Mutating a nanobody against a Brachyspira thermonuclease family protein

The target, a thermonuclease family protein from Brachyspira (possibly a single domain of it): MDGDTISYNNNLYRFIGIDAPELEQVYGKEARDYVSNLIKNSDKVSMLVSSYDIFDRILCHVLIDDVPLAYYMIEEKLAKETVLKYGDNGFSEIASNIVYLSKFQGRRKFTDPARYRRENR

The starting nanobody, numbered sequentially along the chain: QVQLVESGGGLVRPGGSLRLSCAASGSISSFRHTGWYRQAPGKQRELVARIIVGVLLNYADSVKGRFTISRDNAKNAVYLQMNSLKPEDTAVYYCNAEDRSRLGKNYWGQGTQVTVSS

Backbone model:
């Protein structure tokens, strides 16, 4: 649906450790399209499930050919890391890599999605 | 037309070391990931080690602590240092790189034989 969620077999999945721009936000459609392209061009997609949120979305890491999708989203500057605020969700190695990659990146190309939501209700 | 050329394979006794090199005809900074795979006779090709997004290291469990992947952007090369070699490491080793600009487009070298035998 957007850059940090997908639907599959009537379930909604929310990617942990990152926050992508909303669809109507600058780069929102680019983030969605990049996720779609990562999945489309992969040989294997798998998931590491952490929990469910209050909306019954499955909180998970998605692996694209055994590489967490979050690494690609951070590297392309199409998502902001959220590990420092929300923790590692049970996957400490992946979480520390997300934080590490976010420090290599230059400035984000979009407003923080949480701030965007507050400013554009 | 990216070409990858492996070198450094050979015959070595158990416990020995080898260093594989992969020379790229294009800049390795243009690849989303670079790495090494291996294929033993009668088995499927498997990941050995790779550098993801240029900085993150990923190893197969069977080689952790024994093998080290690295790259040198100035020499346009990727390396695999293999220590404490075991007969189970016998395989053809292939260099691989995925194009950053064309998701899913992978380049493969021709392979270099590594044989670990007493």
């Amino acid at each position: 649906m957007d850059g940090d969620t997908i639907s599959y077999n009537n379930n909604l999945y929310r990617f942990i450790g990152i926050d992508a721009p909303e669809l109507e936000q600058v780069y929102g459609k680019e983030a969605r399209d990049y996720v779609s392209n990562l999945i489309k061009n992969s040989d294997k997609v798998s998931m590491l499930v952490s929990s469910y949120d209050i909306f019954d979305r499955i909180l998970c890491h998605v692996l694209i050919d055994d590489v967490p999708l979050a690494y690609y989203m951070i590297e392309e500057k199409l998502a902001k890391e959220t590990v420092l605020k929300y923790g590692d969700n049970g996957f400490s190695e992946i979480a520390s890599n997300i934080v590490y990659l976010s420090k290599f990146q230059g400035r984000r190309k979009f407003t923080d999605p949480a701030r965007y939501r507050r400013e554009n209700r | 037309q990216v070409q990858l050329v492996e070198s450094g394979g050979g015959l070595v006794r158990p416990g020995g070391s080898l260093r594989l090199s992969c020379a790229a005809s294009g800049s390795i900074s243009s690849f989303r990931h670079t790495g090494w795979y291996r294929q033993a006779p009668g088995k499927q090709r498997e990941l050995v080690a790779r550098i993801i997004v240029g900085v993150l290291l990923n190893y197969a469990d069977s080689v952790k602590g024994r093998f080290t992947i690295s790259r040198d952007n100035a020499k346009n090369a990727v390396y695999l240092q293999m220590n404490s070699l075991k007969p189970e490491d016998t395989a053809v080793y292939y260099c691989n790189a995925e194009d950053r600009s064309r998701l899913g487009k992978n380049y493969w070298g021709q392979g270099t034989q590594v044989t670990v035998s007493s």

All structures and binding changes described here are computational predictions, not observations.

The first variant was R32W+L56N. Binder R32, in CDR1, rested against target Y72, while L56, in CDR2, lay among the target's helical residues Y71, N97, Y100 and L101. The pair ranked far worse than the starting sequence. It could not be placed reliably on the target, though a small polar amide seemed a poor substitute for leucine on so greasy a surface.

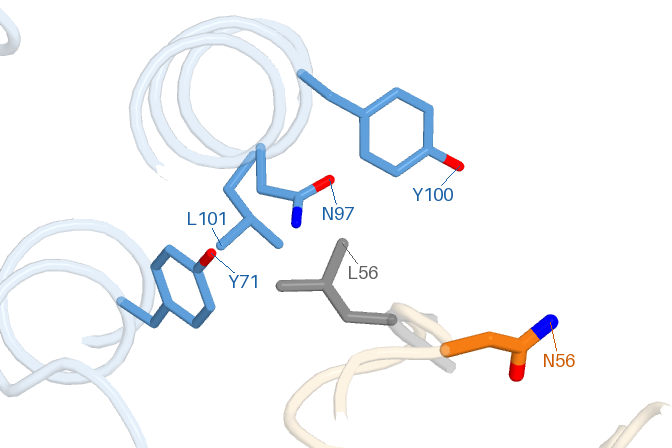
L56N beside target Y71, N97, Y100 and L101, with the old side chain gray, the new one orange and the target's residues blue. Only one of the repeated predictions is pictured each time, with dashes for its possible hydrogen bonds; some don't hold up in repeat predictions, and the text doesn't count them.

R32W+G104L again replaced the arginine on target Y72, along with a CDR3 glycine that only grazed target N41. This variant was predicted to bind more weakly. Its position on the target was uncertain, so contacts offered no explanation.

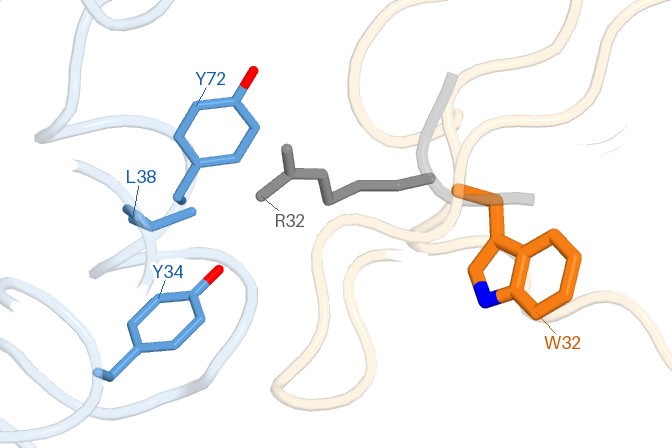
R32W with target Y34, L38 and Y72.

R32Y+L103I paired another aromatic at binder position 32 with a change to the CDR3 leucine that lay along target Y34, N37, L38 and N41. It came out behind in the prediction. No dependable binding arrangement emerged, and the blame could not be divided between the mutations.

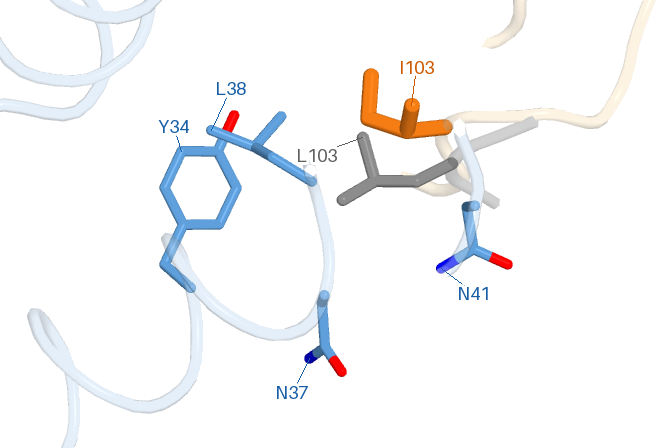
L103I, with the variant laid onto the earlier design's pose, near target Y34, N37, L38 and N41.

L56M changed only the leucine nestled against target Y71, N97, Y100 and L101. It was predicted to be harmful, and the complex was poorly defined. Methionine is also hydrophobic, but longer and more flexible, so the site may have depended on leucine's compact, branched shape.

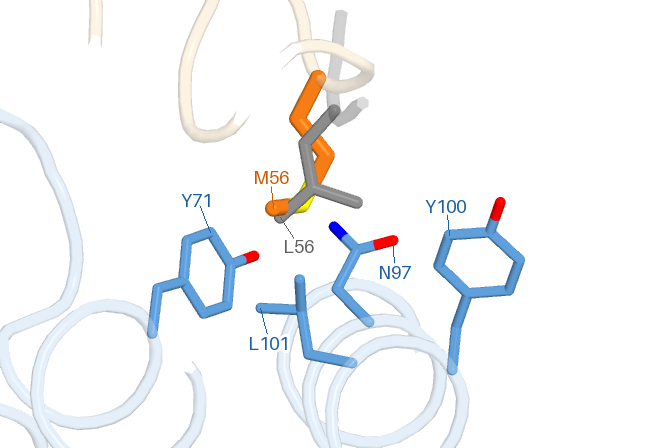
L56M with target Y71, N97, Y100 and L101.

In V53Q+R100T, the CDR2 valine had been touching target Y72, E75 and L101, and the CDR3 arginine had formed a salt bridge with E75. The variant ranked much worse and had no trustworthy placement. Putting an amide at a largely nonpolar contact and removing a complementary charge were both plausible costs.

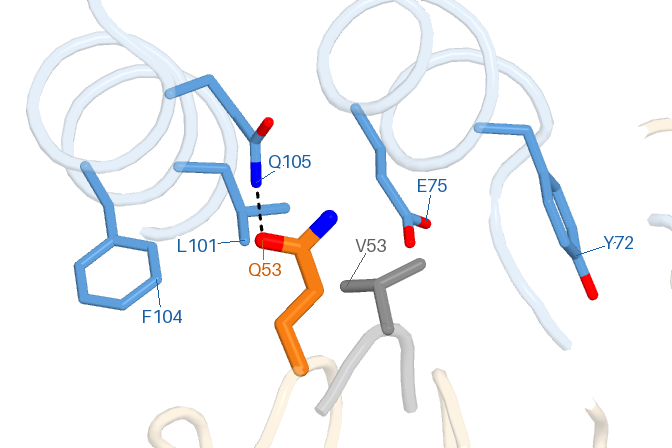
V53Q with target Y72, E75, L101, F104 and Q105.

L103I+N106K altered the CDR3 leucine on target Y34, N37, L38 and N41, plus an asparagine in the same loop that had no consistent contact. It was predicted to bind far more tightly and became the parent sequence. I103 kept the leucine's partners, while K106 formed salt bridges with the target's loop residues D43 and D65. Elsewhere, binder R32 paired with target E75 and E76, H33 settled against target V67, and V53 left Y72. A positive charge reaching unused aspartates was an attractive explanation, but neither mutation was tested alone.

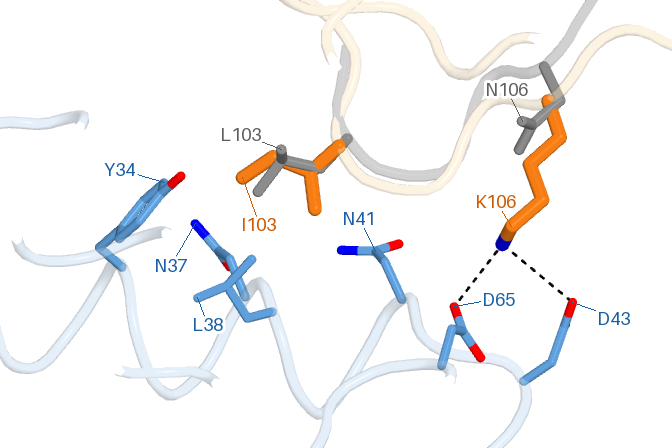
L103I and N106K with target Y34, N37, L38, N41, D43 and D65.

R32F+E98V replaced the arginine that now touched target Y72 and paired with E75 and E76, and a CDR3 glutamate that brushed Y72. It ranked worse than the new parent sequence. F32 lay against Y72 and E76 but could not pair with their neighbouring negative charges, and V98 had no lasting contact. Binder R100 gained a salt bridge to E76, and the I103 backbone a hydrogen bond to target N41, evidently without making up the difference.

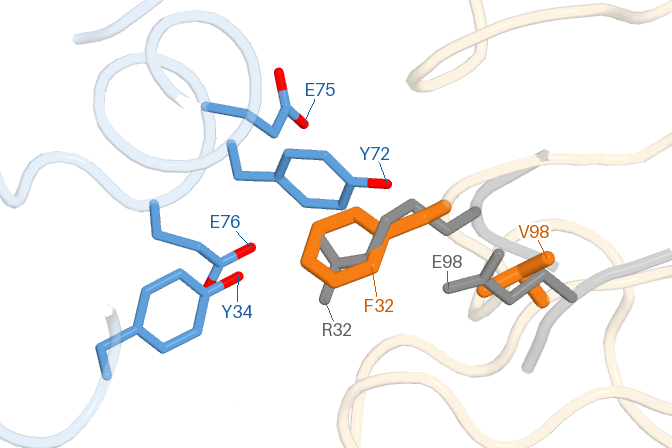
R32F and E98V with target Y34, Y72, E75 and E76.

L56N was then made alone, removing the binder leucine from target Y71, N97, Y100 and L101. It was predicted to be very harmful, and the nanobody had no well-defined position. The mutation was therefore sufficient for a large loss, probably because asparagine is too short and polar to cover the target's tyrosines and leucine.

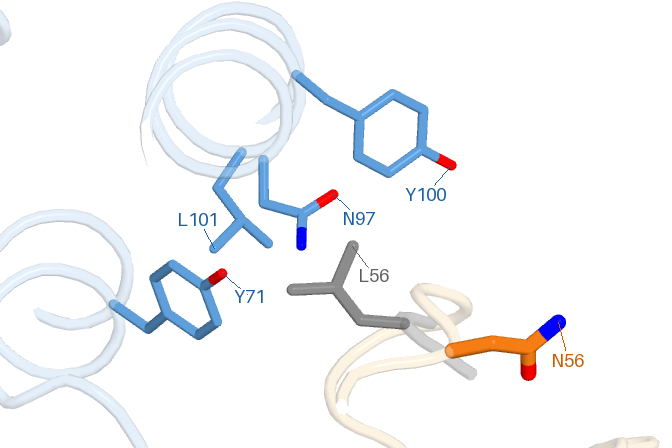
L56N with target Y71, N97, Y100 and L101.

H33N changed a CDR1 histidine that pressed against target V67 and Y72 and hydrogen-bonded to Y72. It came out ahead in the prediction and joined L103I and N106K in the parent sequence. N33 kept the hydrogen bond without the ring's packing, and binder V53 returned to Y72, perhaps because the smaller side chain left it room. Binder R32 lost its salt bridges to target E75 and E76, which suggested that they were dispensable.

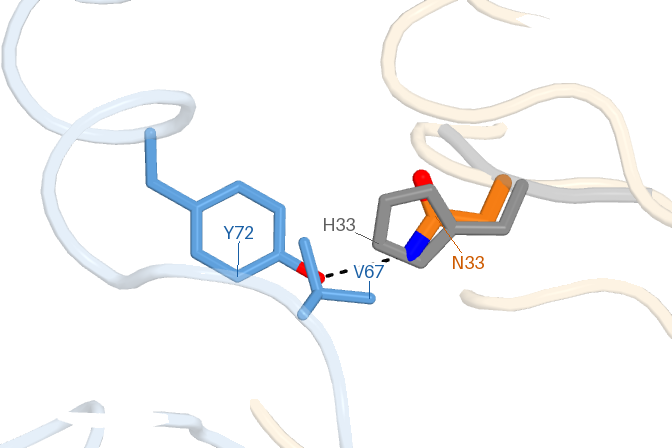
H33N with target V67 and Y72.

I103N replaced the CDR3 isoleucine lying on target Y34, N37 and L38. The variant was predicted to bind more weakly. N103 gave up that helix face and only skimmed target N41. Despite the nearby asparagines, this patch seemed to need a nonpolar side chain over its tyrosine and leucine.

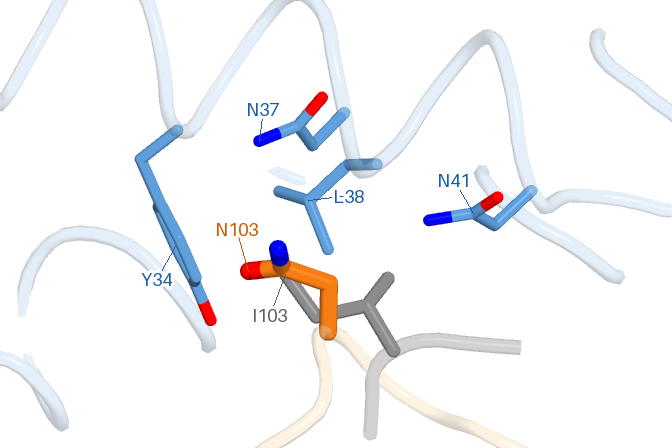
I103N with target Y34, N37, L38 and N41.

V55F+E98W enlarged the CDR2 valine on target Y100 and the CDR3 glutamate at the edge of target Y72. It fell far behind in the prediction. F55 spread over target Y100, L101 and F104, W98 leaned on Y72, R32 regained E75 and E76, and the I103 backbone hydrogen-bonded to N41. However, binder L56 lost Y100, and I103 lost Y34 and N37. The added bulk may have pushed these better-fitting side chains out of place.

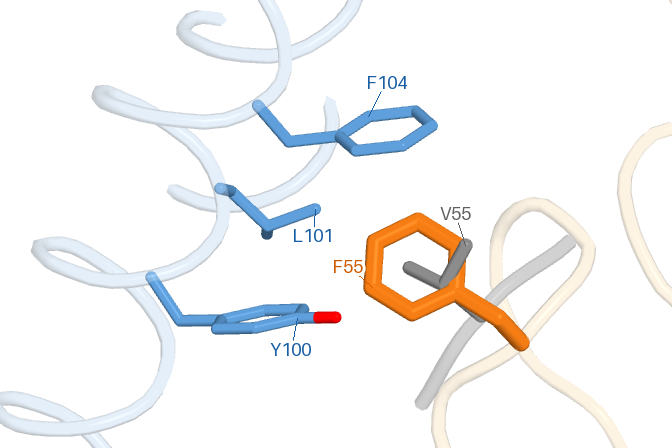
V55F with target Y100, L101 and F104.

V53P took the CDR2 valine away from target Y72, E75 and L101. It ranked far worse. Proline kept Y72 and E75 but exchanged L101 for Y71, which binder I52 also began to touch. Its ring restricts the backbone and removes an amide hydrogen, so it may have reshaped the loop as well as uncovering L101.

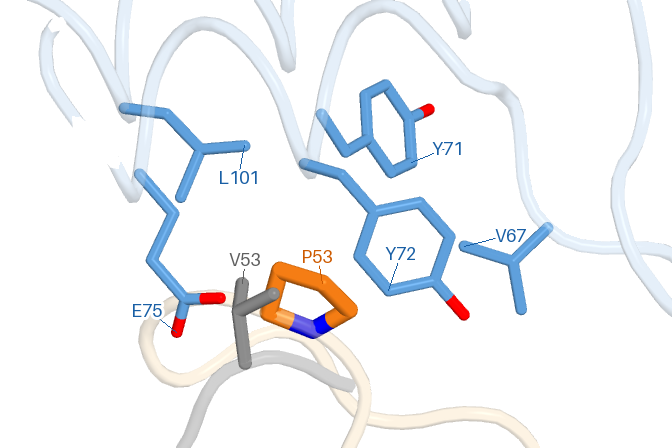
V53P with target V67, Y71, Y72, E75 and L101.

V55A+L56Y changed neighbours in CDR2, the valine on target Y100 and the leucine on Y71, N97, Y100 and L101. Much weaker binding was predicted. A55 no longer held a contact, whereas Y56 kept all the leucine's partners and added a hydrogen bond to the N97 backbone; binder R100 also packed against target E75. Either the shortened side chain or an awkwardly fitting ring could have been responsible.

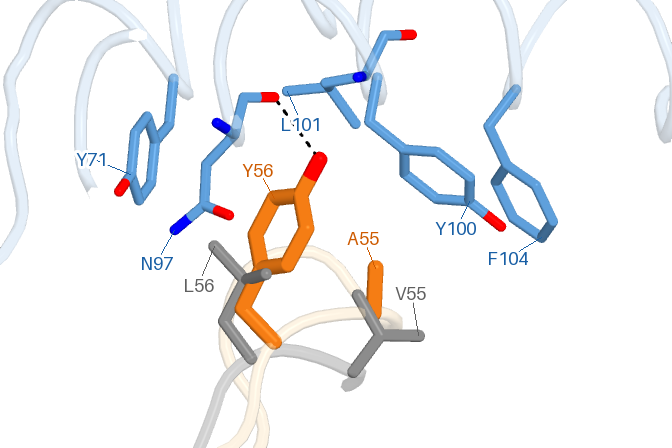
L56Y and V55A with target Y71, N97, Y100, L101 and F104.

R32L+K106R exchanged the binder arginine on target Y72 and the lysine that bridged target D43 and D65. The combination was predicted to be strongly harmful. L32 still touched Y72, but R106 paired only with D65. Arginine's broad, flat tip may have been unable to reach D43 as lysine had, although losing the charge at position 32 could also have mattered.

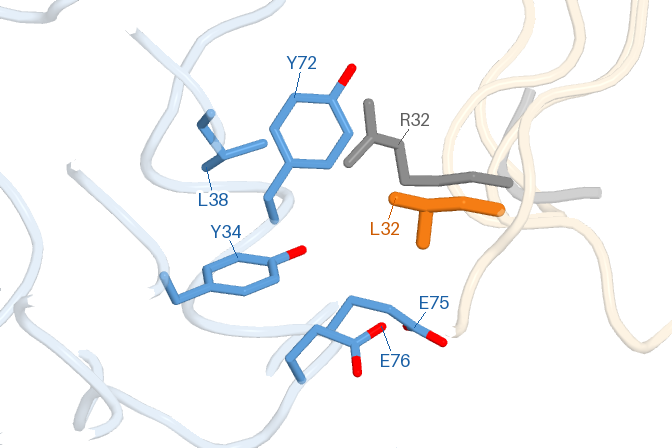
R32L with target Y34, L38, Y72, E75 and E76.

R32K+R100T replaced the CDR1 arginine on target Y72 and the CDR3 arginine paired with E75. It ranked worse. K32 stayed on Y72 and formed salt bridges with E75 and E76, while T100 made only glancing contact with E76. Binder I103 lost target N37 and gained a backbone hydrogen bond to N41. A charge supplied from CDR1 apparently did not stand in for R100, though the lysine may have had a cost of its own.

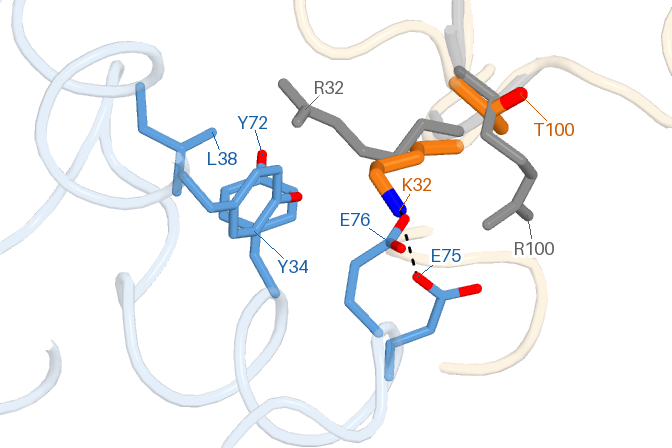
R32K and R100T with target Y34, L38, Y72, E75 and E76.

V55I added a methyl group to the CDR2 valine resting on target Y100. It was predicted to be harmless but no improvement, and the parent sequence kept valine. I55 touched the same tyrosine and nothing new, so the extra carbon presumably found little to bury.

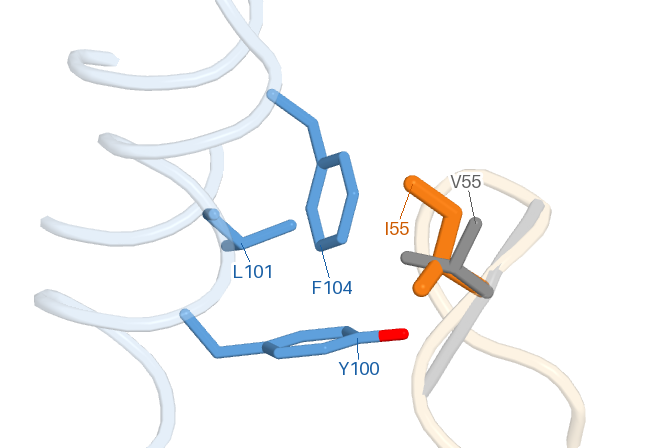
V55I with target Y100, L101 and F104.

L56K put a charge in place of the binder leucine on target Y71, N97, Y100 and L101. It came out far behind in the prediction. K56 touched and hydrogen-bonded to N97 but abandoned the tyrosines and L101. Binder R50 also lost its hydrogen bond to the target's D65 backbone, while R100 packed closer to E75. A polar contact seemed poor compensation for leaving the hydrophobic patch uncovered.

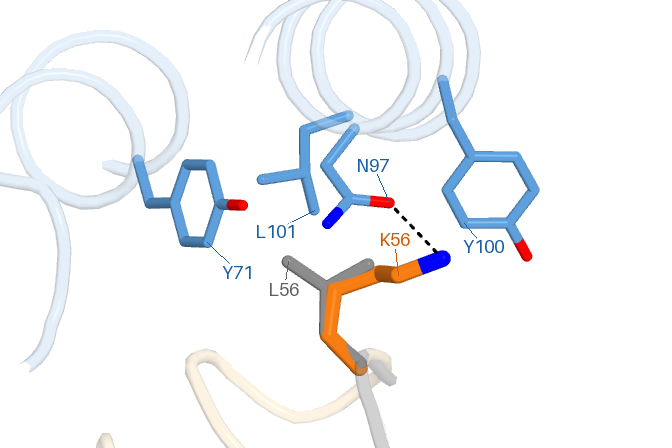
L56K with target Y71, N97, Y100 and L101.

The best design overall carried H33N+L103I+N106K and ranked far better than the start, with a predicted interface of moderate confidence: QVQLVESGGGLVRPGGSLRLSCAASGSISSFRNTGWYRQAPGKQRELVARIIVGVLLNYADSVKGRFTISRDNAKNAVYLQMNSLKPEDTAVYYCNAEDRSRIGKKYWGQGTQVTVSS

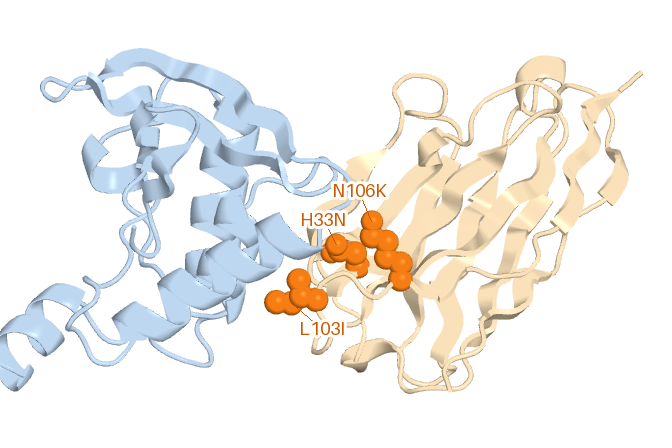
The whole final complex, with the target pale blue, the binder pale orange and the side chains that differ from the start as orange spheres.

The predictions favored a snug hydrophobic CDR2 against the target's helices. Leucine at binder position 56, covering target Y71, N97, Y100 and L101, was preferred to every replacement tried. Valine suited position 53, on target Y72, E75 and L101, and valine or isoleucine suited position 55, on Y100. In CDR3, an aliphatic side chain at 103 was favored over target Y34, N37 and L38.

Around that core, the best design matched acidic residues with positive charges, binder K106 to target D43 and D65 and binder R100 to E75. A small hydrogen-bonding asparagine at 33 was favored beside target Y72. Every variant that replaced the neighbouring R32 lost ground, though always with a second mutation present. Binder I52 on target V67, and R50 bonded to the D65 and D66 backbone, completed the interface but were never varied.

The predictions argued against polar or charged residues at 56, asparagine at 103, proline at 53, and large aromatics introduced together at 55 and 98. Added contacts were no guarantee of a better rank, and the favored designs kept the existing hydrophobic fit intact.